# A nanobody against a Sphingobium BrnT toxin

The surface covered by this nanobody combined a short helix, an adjoining loop and several strands, with aromatic and aliphatic side chains lying beside exposed backbone. It belonged to a BrnT family toxin from an unclassified Sphingobium.

Target: MRIEYDPSKRQKTLDARGLDFESIVMMFDRFHLIRTDERKDYGEVRYIMLGLLDERPVICVWTPRGDAIRVISMRIADDDEREIYWRELDRSR

Starting binder: DVQLVESGGGLVQPGGSLRLSCAASESIKRFPAMAWYRQGPGEQRELVAVIFSNGVTLYADSVKGRFTISRDNAKNMVYLLMSNLRPEDTAVYYCNRNARDPWGQGTQVTVSS

Numbering runs sequentially along each chain, with no antibody scheme. All structures and outcomes came from computational prediction, and real binding may differ.

The binder's CDR1 and CDR2 faced the target's strands around Ile34, Tyr47 and Trp62, while CDR3 ran alongside target residues Arg30 to His32. Framework residues met the target's Met1, Phe28 and Asp29. Each step mutated the working design, the best found up to then. Mutated positions are always the binder's, and the residues they touch are the target's.

## Step 1: F52T+S53N+N54S

In CDR2, Phe52 rested against Tyr47 and Trp62, Ser53 grazed Tyr47, and Asn54 hydrogen-bonded to it. Predicted affinity for the variant went down, and it was set aside. No reliable pose emerged. Threonine may have covered the aromatic pair too poorly, though the three mutations could not be separated.

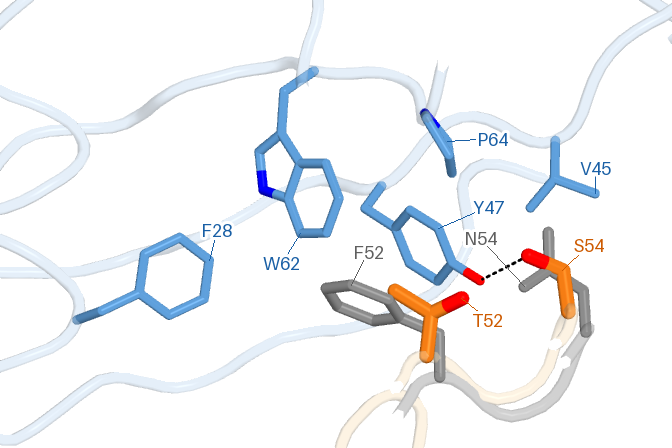
F52T and N54S near Tyr47 and Trp62, with old side chains gray, new ones orange and target residues blue. Here and below, any dashes link polar atoms that lie close in one sampled model; the discussion ignores those that don't recur across predictions.

## Step 2: A33L+V56L+N98Y+D101E

Ala33 lay lightly against Ile34, Val56 touched Pro64, and Asp101 brushed Ser92 and Arg93. Asn98 hydrogen-bonded to His32 through both backbone and side chain. The binder bearing these mutations was predicted to underperform the working design badly. It could not be placed with confidence. All four side chains grew, so crowding was a plausible cause, as was losing the asparagine amide.

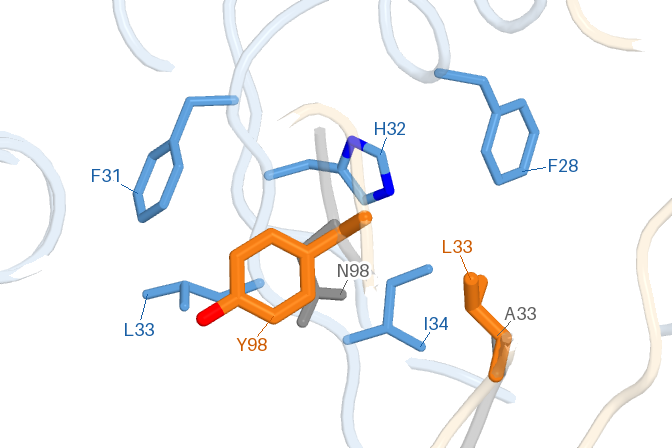
N98Y and A33L beside target Phe31, His32 and Ile34.

## Step 3: P32R

Pro32 in CDR1 nestled against Ile34 and Tyr47. Relative to the working design, P32R was expected to bind far worse. Its pose was uncertain, but a long, positively charged side chain probably suited this largely nonpolar spot poorly, especially near the target's Arg35.

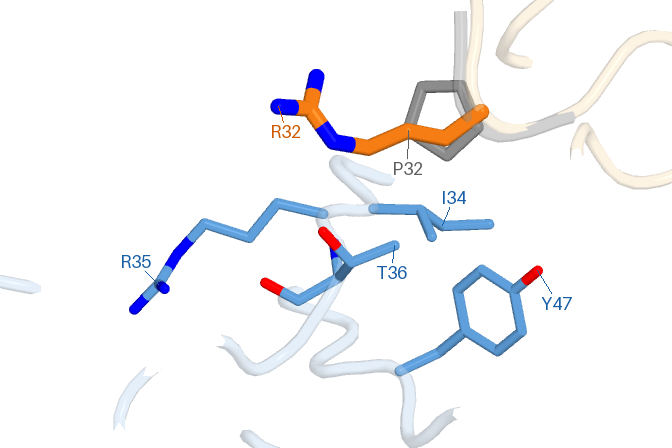
P32R laid onto the earlier pose, near target Ile34, Arg35 and Tyr47.

## Step 4: P32D+A33T+F52I

Pro32 touched Ile34 and Tyr47, Ala33 skimmed Ile34, and Phe52 leaned on Tyr47 and Trp62. Once these mutations were introduced, the modelled interaction strengthened, and the variant became the working design.

Ile52 kept both aromatic partners, while Asp32 made only faint contact with Ile34, and Thr33 with His32 and Ile34. Elsewhere, the binder's Val50 reached Phe28, and its Lys64 and Arg100 bonded to the backbones of Asp67 and Glu88, respectively. The smaller but still hydrophobic isoleucine may have let the binder settle closer, but no mutation could be credited alone.

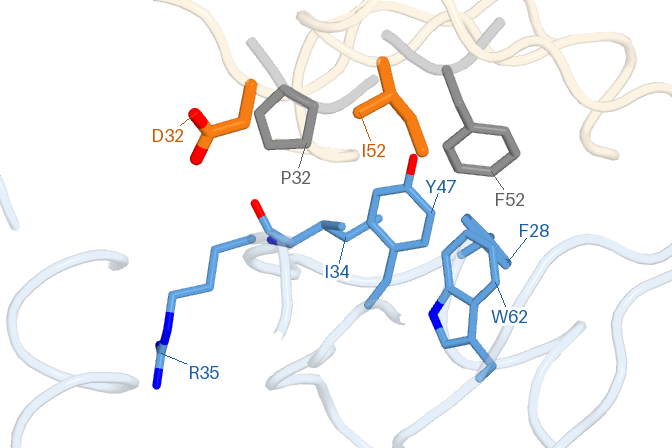
F52I and P32D among target Ile34, Tyr47 and Trp62.

## Step 5: R100E

Arg100 in CDR3 lay against Phe31 and hydrogen-bonded to the backbone of Glu88. With R100E in place, the target was predicted to be engaged less well, so arginine stayed. Glu100 touched Phe31 and Ser92 but lost the bond to Glu88, and the binder's Asn98 lost a bond to the His32 backbone. A carboxylate cannot donate a hydrogen bond to a carbonyl as arginine can, which probably explained the decline.

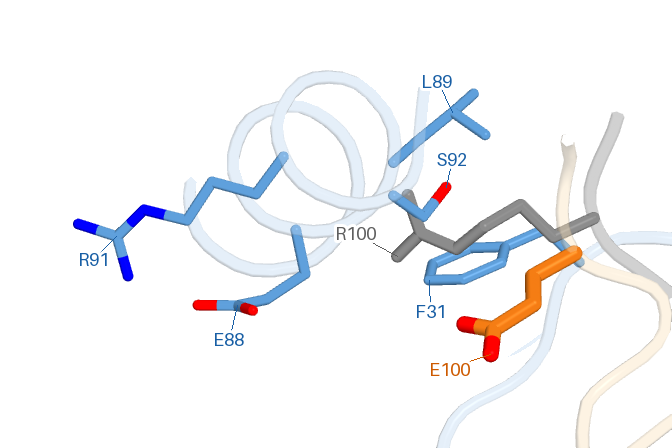
R100E near target Phe31, Glu88 and Ser92.

## Step 6: D32S+S53L+L58F+N98S

Asp32 grazed Ile34, Ser53 had no steady partner, Leu58 covered Trp62 and Ile69, and Asn98 touched Phe31 while bonding to His32. Predicted affinity fell steeply, and the variant was dropped.

Ser32 and Leu53 met Ile34, and Phe58 added Met1 to the leucine's partners. Ser98 still bonded to His32, but its backbone pairing moved to Phe31. The binder's framework residues Leu47, Asp61 and Lys64 lost contacts with Phe28, Met1 and Asp67, respectively. The local gains may have come at the cost of the overall fit.

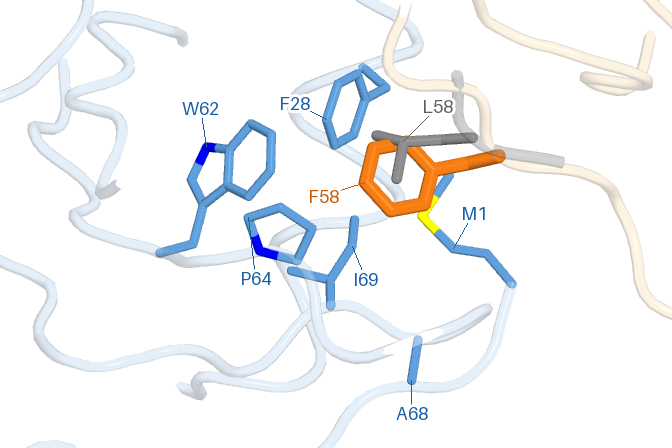
L58F among target Met1, Trp62 and Ile69.

## Step 7: D32F+T33I+V50T+I52V

Asp32 and Thr33 sat loosely by Ile34, with Thr33 also near His32. Val50 touched Phe28, and Ile52 spanned Tyr47 and Trp62. This binder was predicted to fall far short of the working design, and had no dependable pose. Either the added bulk in CDR1 or the reduced hydrophobic cover in CDR2 could have been responsible.

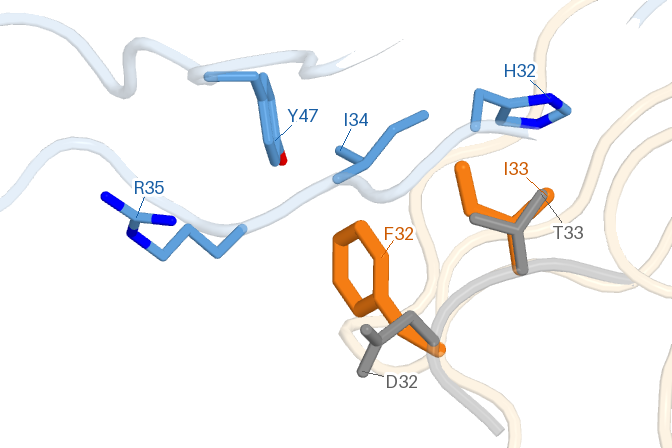
D32F and T33I laid onto the earlier pose, near target His32, Ile34 and Tyr47.

## Step 8: A99G

Ala99 rested against Asp29 and Arg30. Relative to the working design, A99G was expected to bind better, and it was carried forward.

Gly99 formed a backbone-to-backbone hydrogen bond with Phe31. The binder's Thr33 also gained a bond to His32, while its Asp32 reached Leu33 and its Arg100 reached Ser92. Glycine has no side chain and adopts backbone angles that other residues resist, so it probably let CDR3 lie closer along the target's loop.

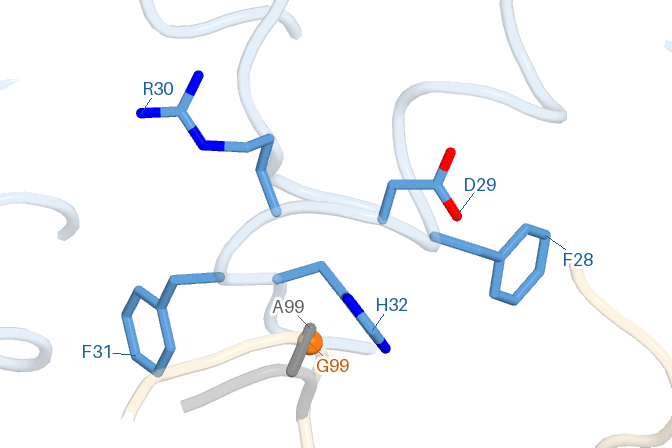
A99G beside target Asp29, Arg30 and Phe31.

## Step 9: S53N+N54D+V56T+D101S

Ser53 and Asp101 had no steady partners, Asn54 hydrogen-bonded to Tyr47, and Val56 brushed Tyr47 and Pro64. With these mutations introduced, the computed interaction grew stronger, and this became the working design.

Asp54 both bonded to Tyr47 and pressed against it, and Thr56 added a hydrogen bond to the same residue. Asn53 and Ser101 made no lasting contact. Threonine resembles valine in shape but carries a hydroxyl, and carboxylates are good acceptors for tyrosine, so a better polar match around Tyr47 was the likeliest reason.

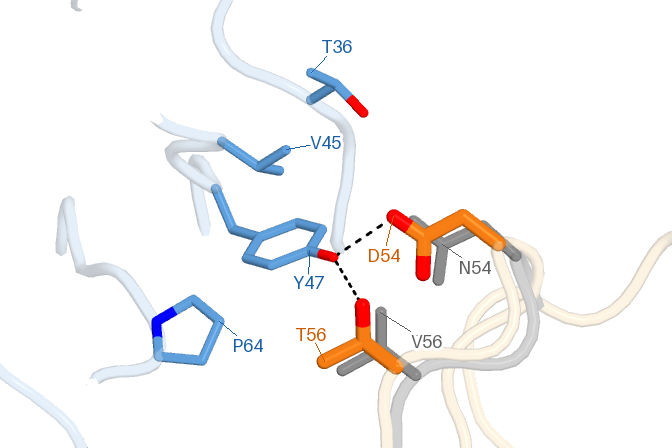
N54D and V56T around target Tyr47 and Pro64.

## Step 10: I52R+G99N+R100K+P102G

Ile52 lay on Tyr47 and Trp62, Gly99 paired with the Phe31 backbone, and Pro102 had no steady contact. Arg100 now touched Phe31, Leu89 and Ser92 and bonded to the backbones of Glu88 and Leu89. With the mutations in place, predicted engagement was far worse, and no pose could be trusted. A charge between the aromatic rings, a side chain at 99 and the loss of arginine's branched tip were all possible causes.

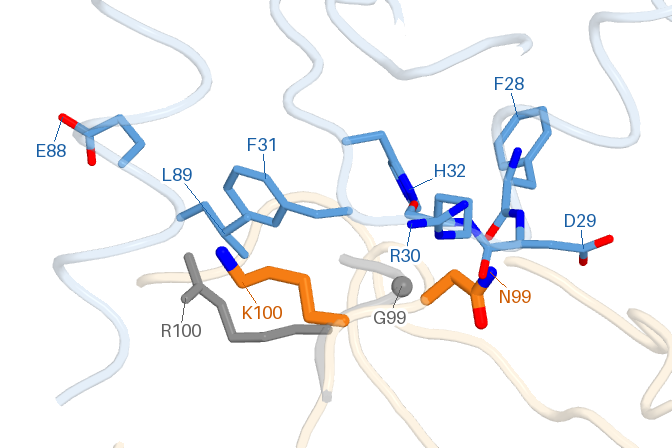
R100K and G99N laid onto the earlier pose, near target Phe31, Glu88 and Leu89.

## Step 11: D32I+T33S+G99A

Asp32 and Thr33 both touched Ile34, with Asp32 bonding to its backbone and Thr33 to His32. Gly99 bonded to Phe31. Predicted affinity stayed about the same, and the working design was retained.

The binder shifted. Ile32 spread over Ile34, Arg35 and Tyr47, Ser33 only skimmed His32 and Ile34, and Ala99 touched Arg30 without the bond to Phe31. The binder's Asn53 took over from Asp54 in bonding to Tyr47. Broader nonpolar contact at 32 may have offset the lost hydrogen bonds.

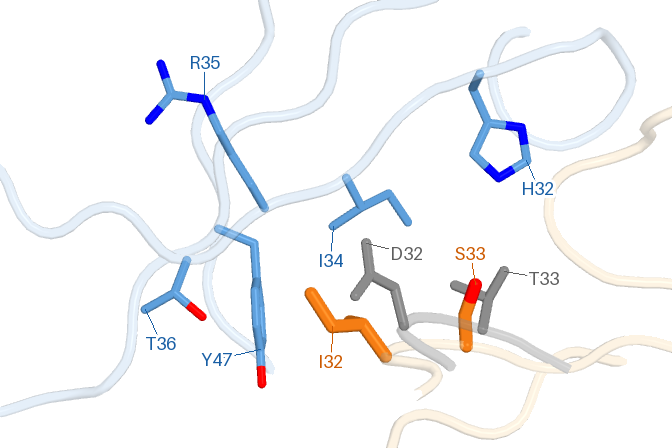
D32I and T33S near target His32, Ile34 and Tyr47, with the old binder laid onto the new pose.

## Step 12: I52P

Ile52 bridged Tyr47 and Trp62. The binder bearing I52P underperformed the working design by a wide margin in the prediction. Pro52 kept both partners and added Ile34, but the pose moved, the binder's Asp32 lost its hold on Ile34, and its Thr33 lost the bond to His32. Proline restricts the backbone and lacks an amide hydrogen, so it may have reshaped CDR2 and pulled CDR1 out of position.

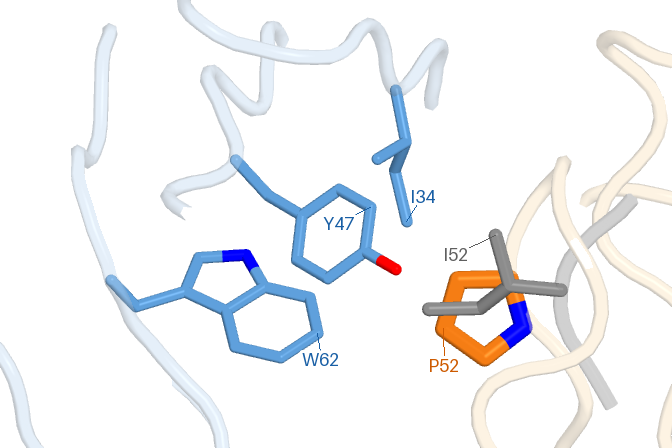
I52P near target Ile34, Tyr47 and Trp62.

## Step 13: D32P+I52F+G99A

These mutations restored starting residues where Asp32 held Ile34, Ile52 met Tyr47 and Trp62, and Gly99 bonded to Phe31. The variant was expected to bind far worse than the working design.

In a shifted pose, Pro32 touched Ile34, Arg35 and Tyr47, Phe52 added Pro64, and Ala99 met Arg30. The hydrogen bonds from positions 32, 33 and 99 disappeared, as did the binder's Val50 contact with Phe28. Since G99A had been tolerated in step 11, proline and phenylalanine probably shared in the loss, perhaps by holding the binder farther out.

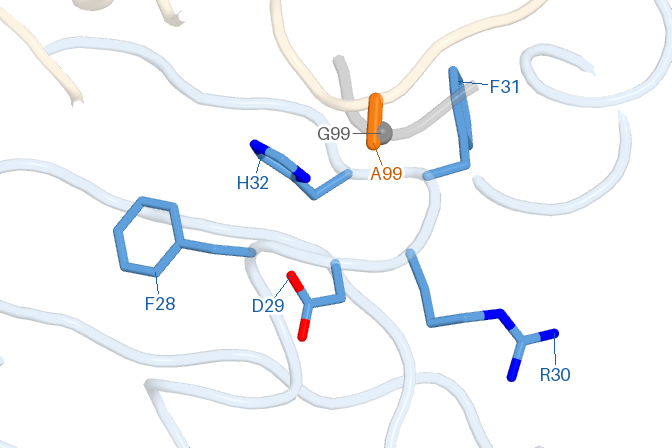
G99A beside target Arg30 and Phe31.

## Step 14: T56D+G99R+R100K

Thr56 bonded to Tyr47, Gly99 to Phe31, and Arg100 to the backbones of Glu88 and Leu89. Once the mutations were made, the modelled interaction weakened greatly. Without a reliable pose the cause stayed open, though arginine at 99 would have brought bulk and like charge toward Arg30.

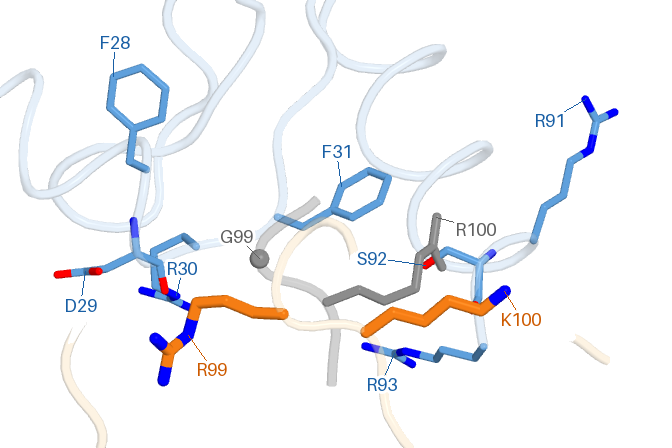
R100K and G99R near target Arg30, Phe31 and Ser92.

## Step 15: N98T+G99E+R100K

Asn98 and Gly99 held His32 and Phe31, while Arg100 linked Phe31 to the helix bearing Glu88 and Leu89. With all three replaced, the target was predicted to be engaged far less well, and the binder's placement was uncertain. Oppositely charged residues at 99 had now both accompanied large losses, suggesting a problem of size, but R100K was present each time.

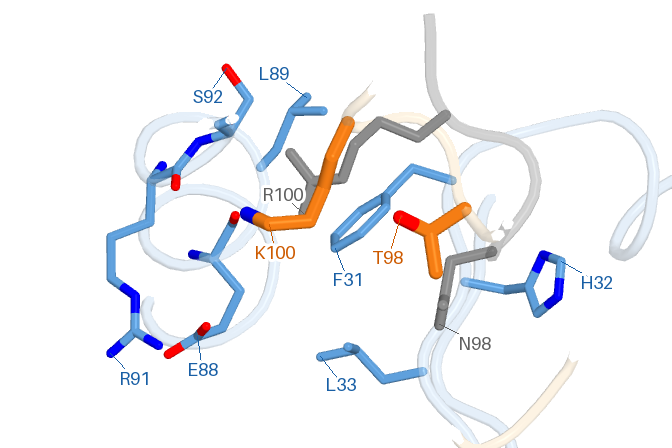
N98T and R100K laid onto the earlier pose, near target His32, Glu88 and Leu89.

## Step 16: D32W+D54E+N98V+R100E

Asp32 bonded to Ile34, Asp54 to Tyr47, Asn98 to His32, and Arg100 to Glu88 and Leu89. Predicted affinity dropped sharply, and no convincing pose was found. R100E had already been unfavorable alone. Tryptophan's bulk and valine's lack of a polar group may have added to the cost.

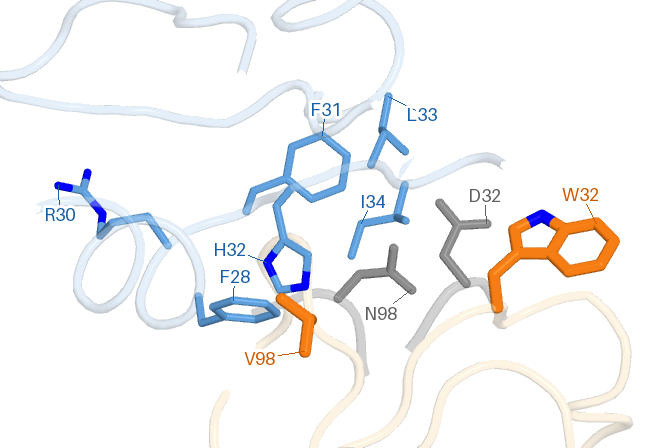
D32W and N98V laid onto the earlier pose, near target Phe31, His32 and Ile34.

## What the target asked of a binder

The best design came from step 9 and carried P32D+A33T+F52I+S53N+N54D+V56T+A99G+D101S. It was predicted to bind far better than the starting nanobody, with a confidently modelled interface.

Final binder: DVQLVESGGGLVQPGGSLRLSCAASESIKRFDTMAWYRQGPGEQRELVAVIINDGTTLYADSVKGRFTISRDNAKNMVYLLMSNLRPEDTAVYYCNRNGRSPWGQGTQVTVSS

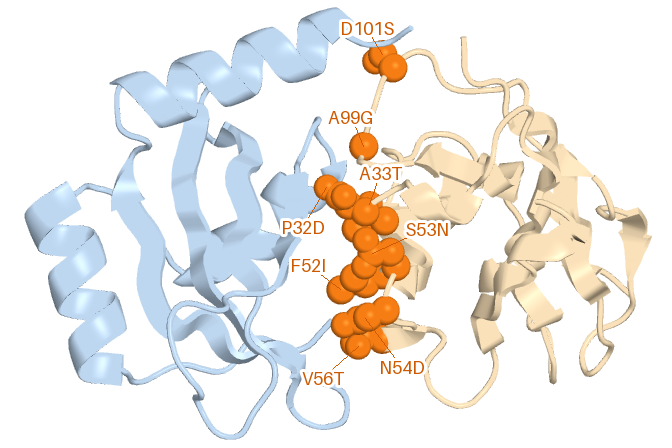
The final complex, with the target pale blue, the binder pale orange and side chains that differ from the start as orange spheres.

The predictions favored a CDR3 lying close along the target's Phe31 and His32, with asparagine at 98, glycine at 99 and arginine at 100 to reach the backbones of Glu88 and Leu89. Glycine and arginine were each supported by a single mutation, although alanine at 99 was tolerated in one combination.

In CDR2 they favored isoleucine at 52 against Tyr47 and Trp62, with short polar residues at 54 and 56 bonding to Tyr47. In CDR1, aspartate at 32 and threonine at 33 suited Ile34 and His32, with isoleucine at 32 workable in a shifted pose. These preferences rested on grouped mutations. Unchanged binder residues completed the interface: Tyr37, Leu47 and Val50 at the target's Phe28, Leu58 on Trp62 and Ile69, Asp61 at Met1 and Arg2, and Lys64 in a salt bridge with Asp67.

The clearest choices to avoid were arginine at 32, proline at 52 and glutamate at 100. Aromatic residues at 32, anything larger than alanine at 99, lysine at 100 and replacements for Asn98 appeared only in combinations predicted to bind far worse, so their individual costs remained unknown.